# Antibody design against a Neisseria c-type cytochrome

Target cytochrome, possibly a single domain: MPLTAEEEAKVKAGPSKASNKEDQIKLGKAVYNANCMACHGAEGKGVEGAFPPLANSDYLKADPKRGIHAILKGLSGKITVNGKEYNSVMPAVALNDEDTANVLTYILNSFNNGGGQIHAADVAKERGK

Starting antibody, with heavy (HC) and light (LC) chains each numbered sequentially: VH: QVQLVQSGGGVVQPGRSLKLSCLASGYLDSWSKMNWVKQRPGRGLEWIGRILFLYELTHYNQDFKDRFTISRDKSKNTLYLQMNSLRPEDTAVYYCARIFAYFLYDWGQGTLVTVSS VL: DIQMTQSPSTLSASVGDRVTITCKASENIYNVLSWYQQKPGKAPKLLIYGASRLQTGVPSRFSGSGSGTDFTLTISSLQPDDFATYYCGQLFGVSVTFGQGTKVEVK

Computed backbone of the complex, before any changes:
């Protein structure tokens, strides 16, 4: 079911904007705990056969925009992550552009993923597609 | 918004168990996170834990983890708090509440549990 | 866990007074702070989210401010309906925690 107009306004309002990458990571951790951790775990390890790992993820490393698309549009169908198949449904997560950028920046700089930074503008560009 | 209607409270002796219910009416989306919150008489709010509706995944305040269990009816509209080995300190009003974004948005009316002889 | 310290515990005020309640977090929670109002025998209800944004239907005499660790709820001109207990709460961390509450009562 879609969000109500009131709920959409609250999602758009979001928490405070990050002023740098370090704040993105800290705010992104809060977004992760609220929206991602229940399935993917505190360390991003997922659950074999059910929820793919975000840690050391060949899927995300190959193209970080996959993370943007998964949040914005959800993910269904079979994927292979680190040699294992996953076919669970990940519905779209109702996050604004800033929260999406923050959580993905947190994921990239945590869980042995090699770093990186996603900007709210990158998310906005992909949302427009 | 979701309406939350609670039931199952009452007076019980120490050491006994009690199961509280929270019925959600209206649409409850797949990402709904439902919570239980304790409020002792004249005291503040204390979070017990939460459950993710879609996958029945739980997370607890460590103070409650050993004696309290949060569950969901397979019909997907009723949440439970199983309270075991009850103590007088468990005398409280218990609320169920739904998280939206970063705040507790929908609250049940509360259920009084009294633990005394 | 992130500890939330709220003050004062009790506040006596008259209609028309400016009321200020503070909440301190034990670590930086940015603006991920909400305020709740609770009247006797009723569930809490959301007043303010994101530290400063008013929930729909909340009178404009309520305002919130602060970020990081120090937050304030202000009632610019107290009305009879505003005698209640107020709580801050955070969902920034893994566990949800609340301040101890501030009872606003008739002077």
């Amino acid at each position: 079911m879609p969000l109500t107009a009131e709920e959409e306004a609250k999602v758009k309002a979001g928490p405070s904007k990050a002023s740098n990458k370090e704040d993105q990571i800290k705010l992104g951790k809060a977004v992760y705990n609220a929206n991602c951790m229940a399935c993917h775990g505190a360390e991003g390890k997922g659950v074999e056969g059910a929820f793919p790992p975000l840690a050391n993820s060949d899927y995300l490393k190959a193209d970080p925009k996959r993370g943007i698309h998964a949040i914005l549009k959800g993910l269904s169908g079979k994927i292979t992550v680190n040699g294992k198949e996953y076919n669970s449904v990940m519905p779209a997560v109702a996050l604004n552009d800033e929260d999406t950028a923050n959580v993905l920046t947190y994921i990239l700089n945590s869980f042995n993923n090699g770093g990186g930074q996603i900007h709210a503008a990158d998310v906005a560009k992909e949302r427009g597609k | 918004q979701v309406q939350l209607v609670q039931s199952g409270g009452g007076v019980v002796q120490p050491g006994r168990s009690l199961k509280l219910s929270c019925l959600a009416s209206g649409y409850l989306d797949s990402w709904s996170k439902m919570n239980w919150v304790k409020q002792r008489p004249g005291r503040g709010l204390e979070w017990i834990g939460r459950i993710l509706f879609l996958y029945e995944l739980t997370h607890y305040n460590q103070d409650f983890k050993d004696r309290f269990t949060i569950s969901r009816d397979k019909s997907k509209n009723t949440l439970y708090l199983q309270m075991n080995s009850l103590r007088p300190e468990d005398t409280a009003v218990y609320y169920c509440a739904r998280i939206f974004a970063y705040f507790l948005y929908d609250w049940g009316q509360g259920t009084l549990v009294t633990v005394s002889s | 866990d992130i500890q939330m310290t709220q003050s004062p515990s009790t506040l006596s005020a008259s209609v028309g007074d400016r009321v200020t309640i503070t909440c301190k977090a034990s670590e930086n929670i940015y603006n991920v702070l909400s305020w709740y109002q609770q009247k006797p025998g009723k569930a809490p209800k959301l007043l303010i989210y994101g530290a400063s944004r008013l929930q729909t239907g909340v009178p404009s005499r309520f305002s919130g401010s602060g970020s990081g660790t120090d937050f304030t709820l202000t009632i610019s001109s107290l009305q009879p309906d505003d005698f209640a207990t107020y709580y801050c709460g955070q969902l920034f961390g893994v566990s949800v925690t609340f301040g101890q509450g501030t009872k606003v009562e008739v002077k």

All structures and binding changes here are computed predictions, not measurements.

## Round 1

Is binding predicted to be better or worse after mutating HC phenylalanine 103 to tyrosine, LC tyrosine 30 to phenylalanine and LC valine 32 to phenylalanine? Better, so this becomes the parent.

In CDR-L1, LC Phe32 keeps valine's contact with target Pro15 and also reaches Leu27, plausibly covering more nonpolar surface. LC Phe30 loses a hydrogen bond to target Asp23 but still lies against Asp23, Lys26 and Leu27. HC Tyr103 loses steady contact with target Lys10. No mutation can be credited alone.

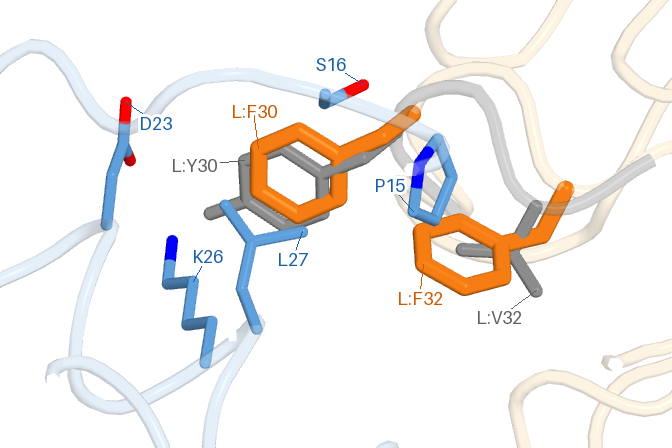
LC Tyr30 and Val32 to phenylalanine near target Pro15, Asp23 and Leu27, with old side chains gray, new ones orange and the target blue. Only one of the repeated predictions is pictured each time, with dashes for its possible hydrogen bonds; only those that persist from model to model count as bonds in the text.

## Round 2

Is mutating HC serine 30 to methionine, HC tyrosine 55 to isoleucine and LC phenylalanine 30 to leucine a predicted upgrade? No, it's a large downgrade.

No reliable complex emerges. In the parent, HC Tyr55 in CDR-H2 touches target Phe51 and hydrogen-bonds to the Val89 backbone, while HC Ser30 only grazes Pro91. Losing rings from both chains may contribute.

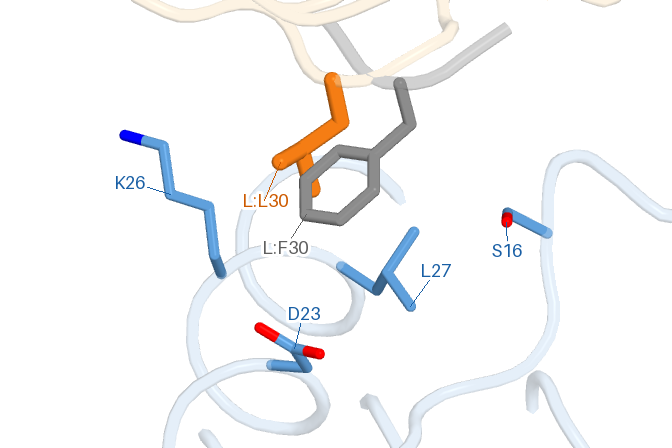
LC Phe30 to leucine beside target Asp23, Lys26 and Leu27.

## Round 3

Weaker or stronger in the model: HC tryptophan 31 to phenylalanine, HC tyrosine 55 to aspartate, HC phenylalanine 100 to aspartate and HC tyrosine 105 to glutamine? Much weaker.

The antibody's placement becomes uncertain. HC Phe100 in CDR-H3 had nestled against target Leu3, Glu7, Lys10 and Val11, where aspartate could sacrifice nonpolar contact and repel Glu7. Phenylalanine also lacks the ring NH that could explain HC Trp31's hydrogen bond to the target Ala92 backbone.

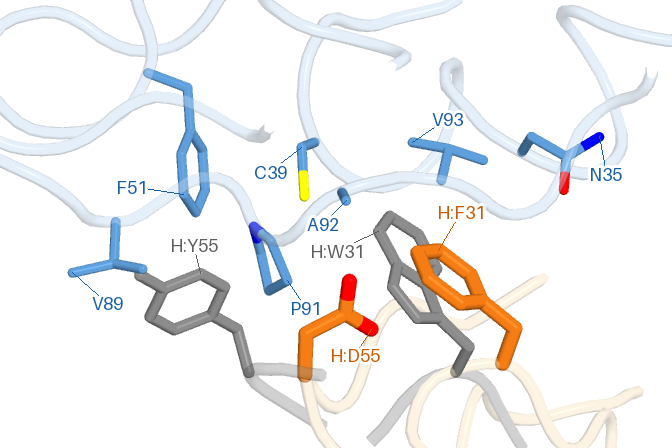
HC Trp31 to phenylalanine and Tyr55 to aspartate, overlaid on the parent's pose near target Phe51, Val89 and Ala92.

## Round 4

Does mutating HC tyrosine 27 to arginine, HC tyrosine 55 to isoleucine, HC tyrosine 102 to proline and LC phenylalanine 32 to proline compromise predicted binding? Yes, severely.

No dependable pose remains. HC Tyr102 and LC Phe32 both covered target Pro15, so the prolines may uncover it and distort their own loops.

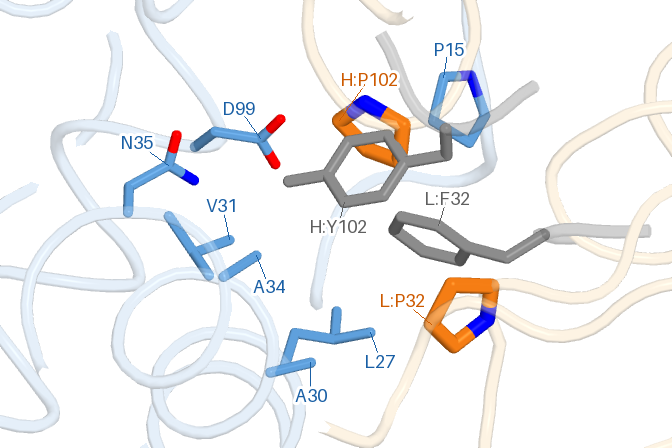
HC Tyr102 and LC Phe32 to proline near target Pro15, Leu27 and Ala34.

## Round 5

Is the antibody expected to bind better or worse with HC histidine 59 to glutamine and HC alanine 101 to glutamine? Better, and both carry forward.

HC Ala101 had no steady contact, whereas the longer glutamine reaches from CDR-H3 to target Lys10 and hydrogen-bonds to its backbone. That may account for the gain, since HC Gln59 only brushes target Met37, which histidine rested against.

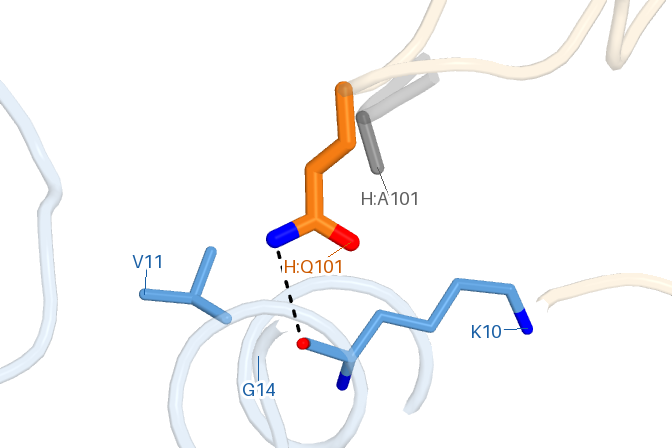
HC Ala101 to glutamine beside target Lys10 and Val11.

## Round 6

Is the combination of HC tyrosine 27 to isoleucine, HC leucine 57 to isoleucine and LC arginine 53 to asparagine a computed upgrade? No, it's a downgrade.

HC Ile57 adds target Phe51 to its contacts with Ala38 and Cys39. However, HC Ile27 lets go of target Met1, LC Asn53 loses a faint contact with Ala13, and HC Gln101 leaves Lys10. These losses may outweigh the addition.

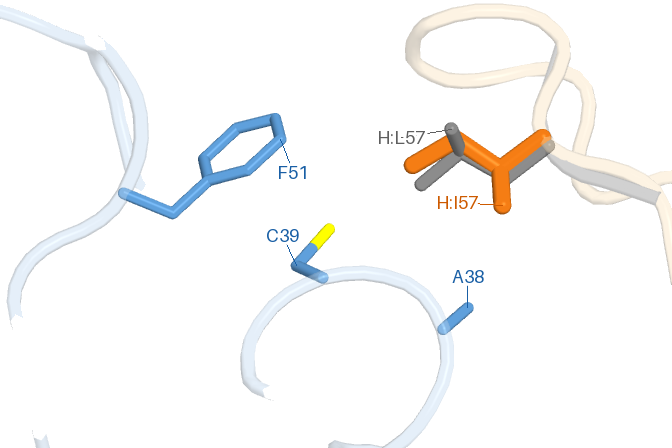
HC Leu57 to isoleucine beside target Ala38, Cys39 and Phe51.

## Round 7

Weaker or stronger, as predicted: HC glutamine 59 to arginine, LC arginine 53 to tyrosine, LC glycine 93 to leucine and LC valine 94 to leucine? Far weaker.

The model cannot settle on a complex. In the parent's CDR-L3, LC Gly93 skims target Asn33 and LC Val94 meets Met37, so larger residues might crowd that helix.

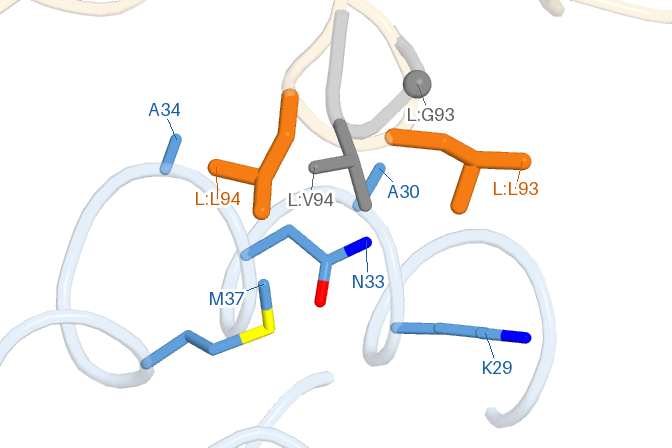
LC Gly93 and Val94 to leucine near target Asn33 and Met37.

## Round 8

Does mutating HC phenylalanine 53 to leucine and HC tyrosine 55 to proline compromise modelled binding? Yes, it does.

HC position 53 has no steady contact either way. HC Pro55 trades target Phe51 and the Val89 hydrogen bond for Cys39. Elsewhere, HC Trp31 loses target Pro91, HC Gln101 loses Lys10, and HC Asp29 approaches the similarly negative Glu7. Neither mutation can be singled out.

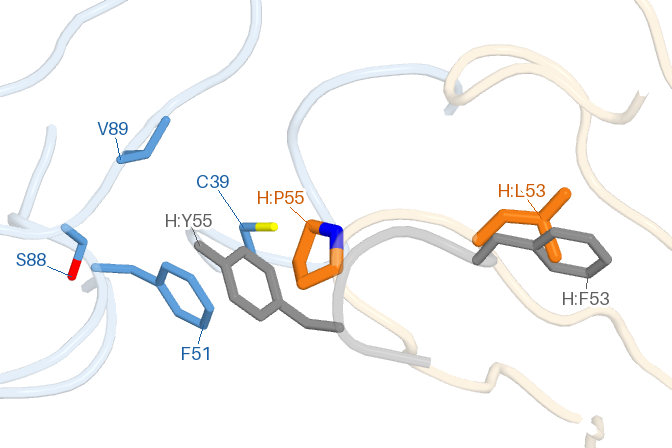
HC Tyr55 to proline and Phe53 to leucine near target Cys39, Phe51 and Val89.

## Round 9

Is predicted binding better or worse after HC lysine 33 to glycine, HC tyrosine 55 to methionine, LC phenylalanine 30 to tyrosine and LC tyrosine 49 to arginine? Much worse.

No trustworthy pose is found. Glycine cannot supply HC Lys33's hydrogen bond to the target Ala34 backbone. LC Arg49 also puts a positive charge where a framework ring lay against target Lys10, inviting repulsion.

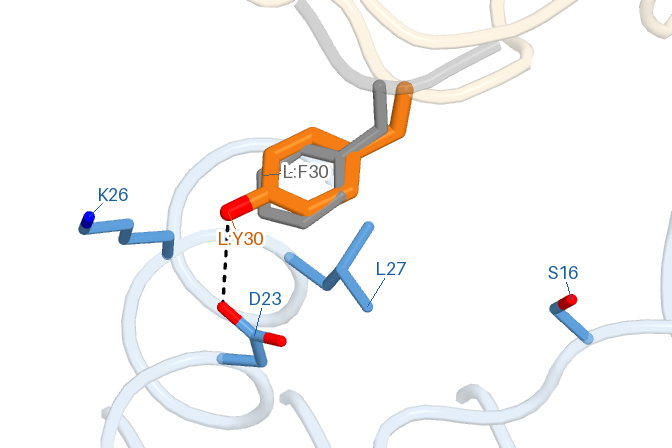
LC Phe30 to tyrosine beside target Ser16, Asp23 and Leu27.

## Round 10

Are HC tyrosine 55 to proline, HC threonine 58 to alanine, HC tyrosine 105 to valine and LC asparagine 31 to lysine together a predicted upgrade? Yes, and they form the new parent.

HC Pro55 now rests on target Ala38 and Cys39, while HC Ala58, like threonine, makes no steady contact. LC Lys31 holds target Ser16 only through its own backbone. HC Val105 gives up a hydrogen bond to target Glu6, and HC Gln101 releases Lys10. Nearby, HC Leu52, HC Tyr102 and LC Arg53 gain contact with target Ala38, Pro15 and Ala13 respectively, which may compensate. Compared with round 8, this suggests that the proline's value depends on the accompanying mutations.

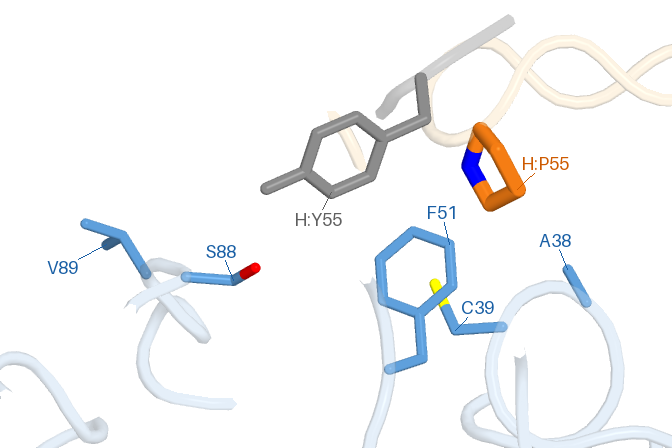
HC Tyr55 to proline near target Ala38, Cys39 and Phe51.

## Round 11

Weaker or stronger, by computation: HC aspartate 29 to serine, LC arginine 53 to lysine and LC glutamine 55 to histidine? Weaker.

HC Ser29 replaces a like-charge encounter with target Glu7 with a hydrogen bond. In CDR-L2, LC Lys53 still touches target Ala13, and LC His55 still bonds to Glu6 and Lys10. HC Trp31 loses target Pro91 but gains Leu3. These contacts do not clearly explain the decline.

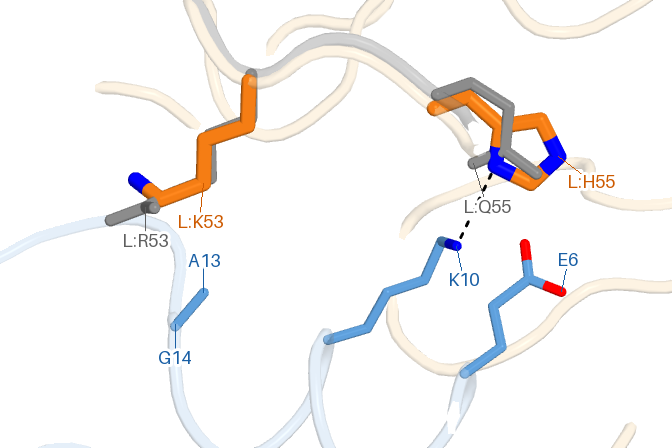
LC Gln55 to histidine and Arg53 to lysine near target Glu6, Lys10 and Ala13.

## Round 12

Does mutating HC arginine 98 to lysine and HC phenylalanine 100 to tyrosine compromise expected binding? Yes, greatly.

HC Lys98 keeps the salt bridge to target Glu7, and HC Tyr100 keeps its neighbors while adding a hydrogen bond to the Glu7 backbone. LC Lys31 shifts from target Ser16 to Pro15. The contacts leave so large a drop unexplained, though a hydroxyl may be costly beside nonpolar target Leu3 and Val11.

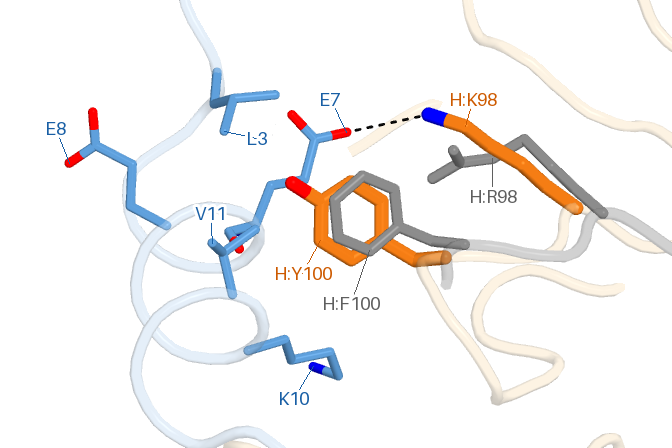
HC Phe100 to tyrosine and Arg98 to lysine near target Leu3, Glu7 and Val11.

## Round 13

Is modelled binding better or worse after HC phenylalanine 100 to lysine, LC phenylalanine 30 to methionine and LC arginine 53 to tryptophan? Far worse.

The binding pose is unresolved. HC Lys100 would bring charge into the same partly nonpolar patch, beside positive target Lys10, and LC Met30 removes the ring covering target Leu27. Either could contribute.

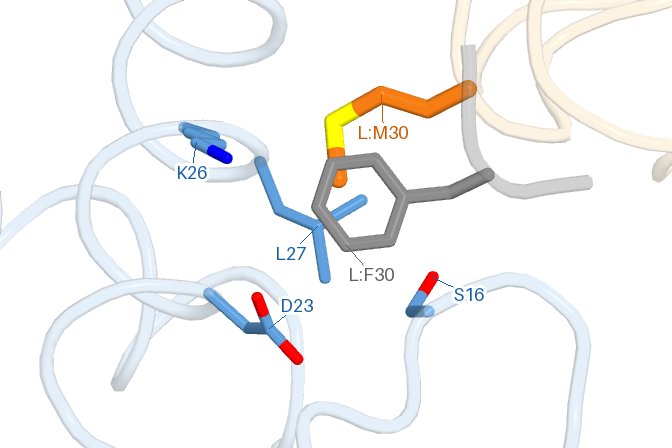
LC Phe30 to methionine beside target Asp23, Lys26 and Leu27.

## Round 14

Is mutating HC serine 30 to proline and HC glutamine 59 to histidine a predicted upgrade? No, it's a sideways move, and the parent stays.

HC position 30 has no steady contact with either residue, and HC position 59 just grazes target Met37 with both. The result also points tentatively to HC Gln101 as the useful mutation in round 5.

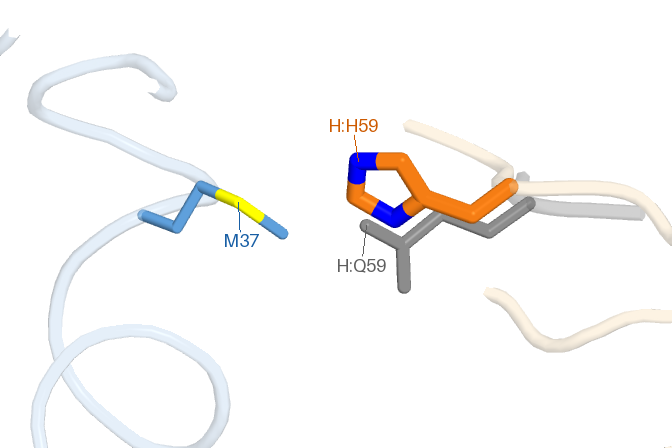
HC Gln59 to histidine beside target Met37.

## What this target wants

The best design carries the mutations from rounds 1, 5 and 10, and is predicted to bind far better than the start: VH: QVQLVQSGGGVVQPGRSLKLSCLASGYLDSWSKMNWVKQRPGRGLEWIGRILFLPELAQYNQDFKDRFTISRDKSKNTLYLQMNSLRPEDTAVYYCARIFQYYLVDWGQGTLVTVSS VL: DIQMTQSPSTLSASVGDRVTITCKASENIFKFLSWYQQKPGKAPKLLIYGASRLQTGVPSRFSGSGSGTDFTLTISSLQPDDFATYYCGQLFGVSVTFGQGTKVEVK

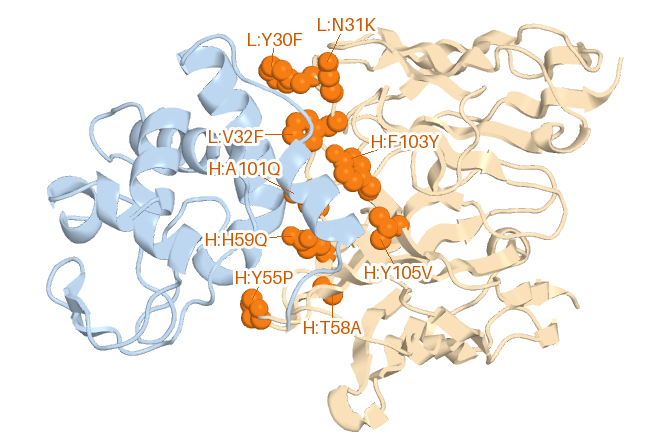
The whole final complex, with the target pale blue, the antibody pale orange and mutated side chains as orange spheres.

The predictions favor aromatic rings on the target's nonpolar patches: HC Phe100 at Leu3 and Val11, HC Tyr102 and LC Phe32 at Pro15, LC Phe30 at Leu27, and HC Trp31 at Pro91 and Val93. HC Leu52 and Pro55 offer compact nonpolar cover around target Ala38.

The favored polar partners are HC Arg98 for target Glu7, HC Lys33 for the Ala34 backbone, and LC Gln55 for Glu6 and Lys10. HC Gln101 ends up against target Val11, while HC positions 30 and 59 appear more tolerant.

The predictions discourage charge or a hydroxyl at HC position 100, loss of the CDR-L1 rings, and extra bulk at LC positions 93 and 94. Since mutations always come in groups, these preferences remain inferences.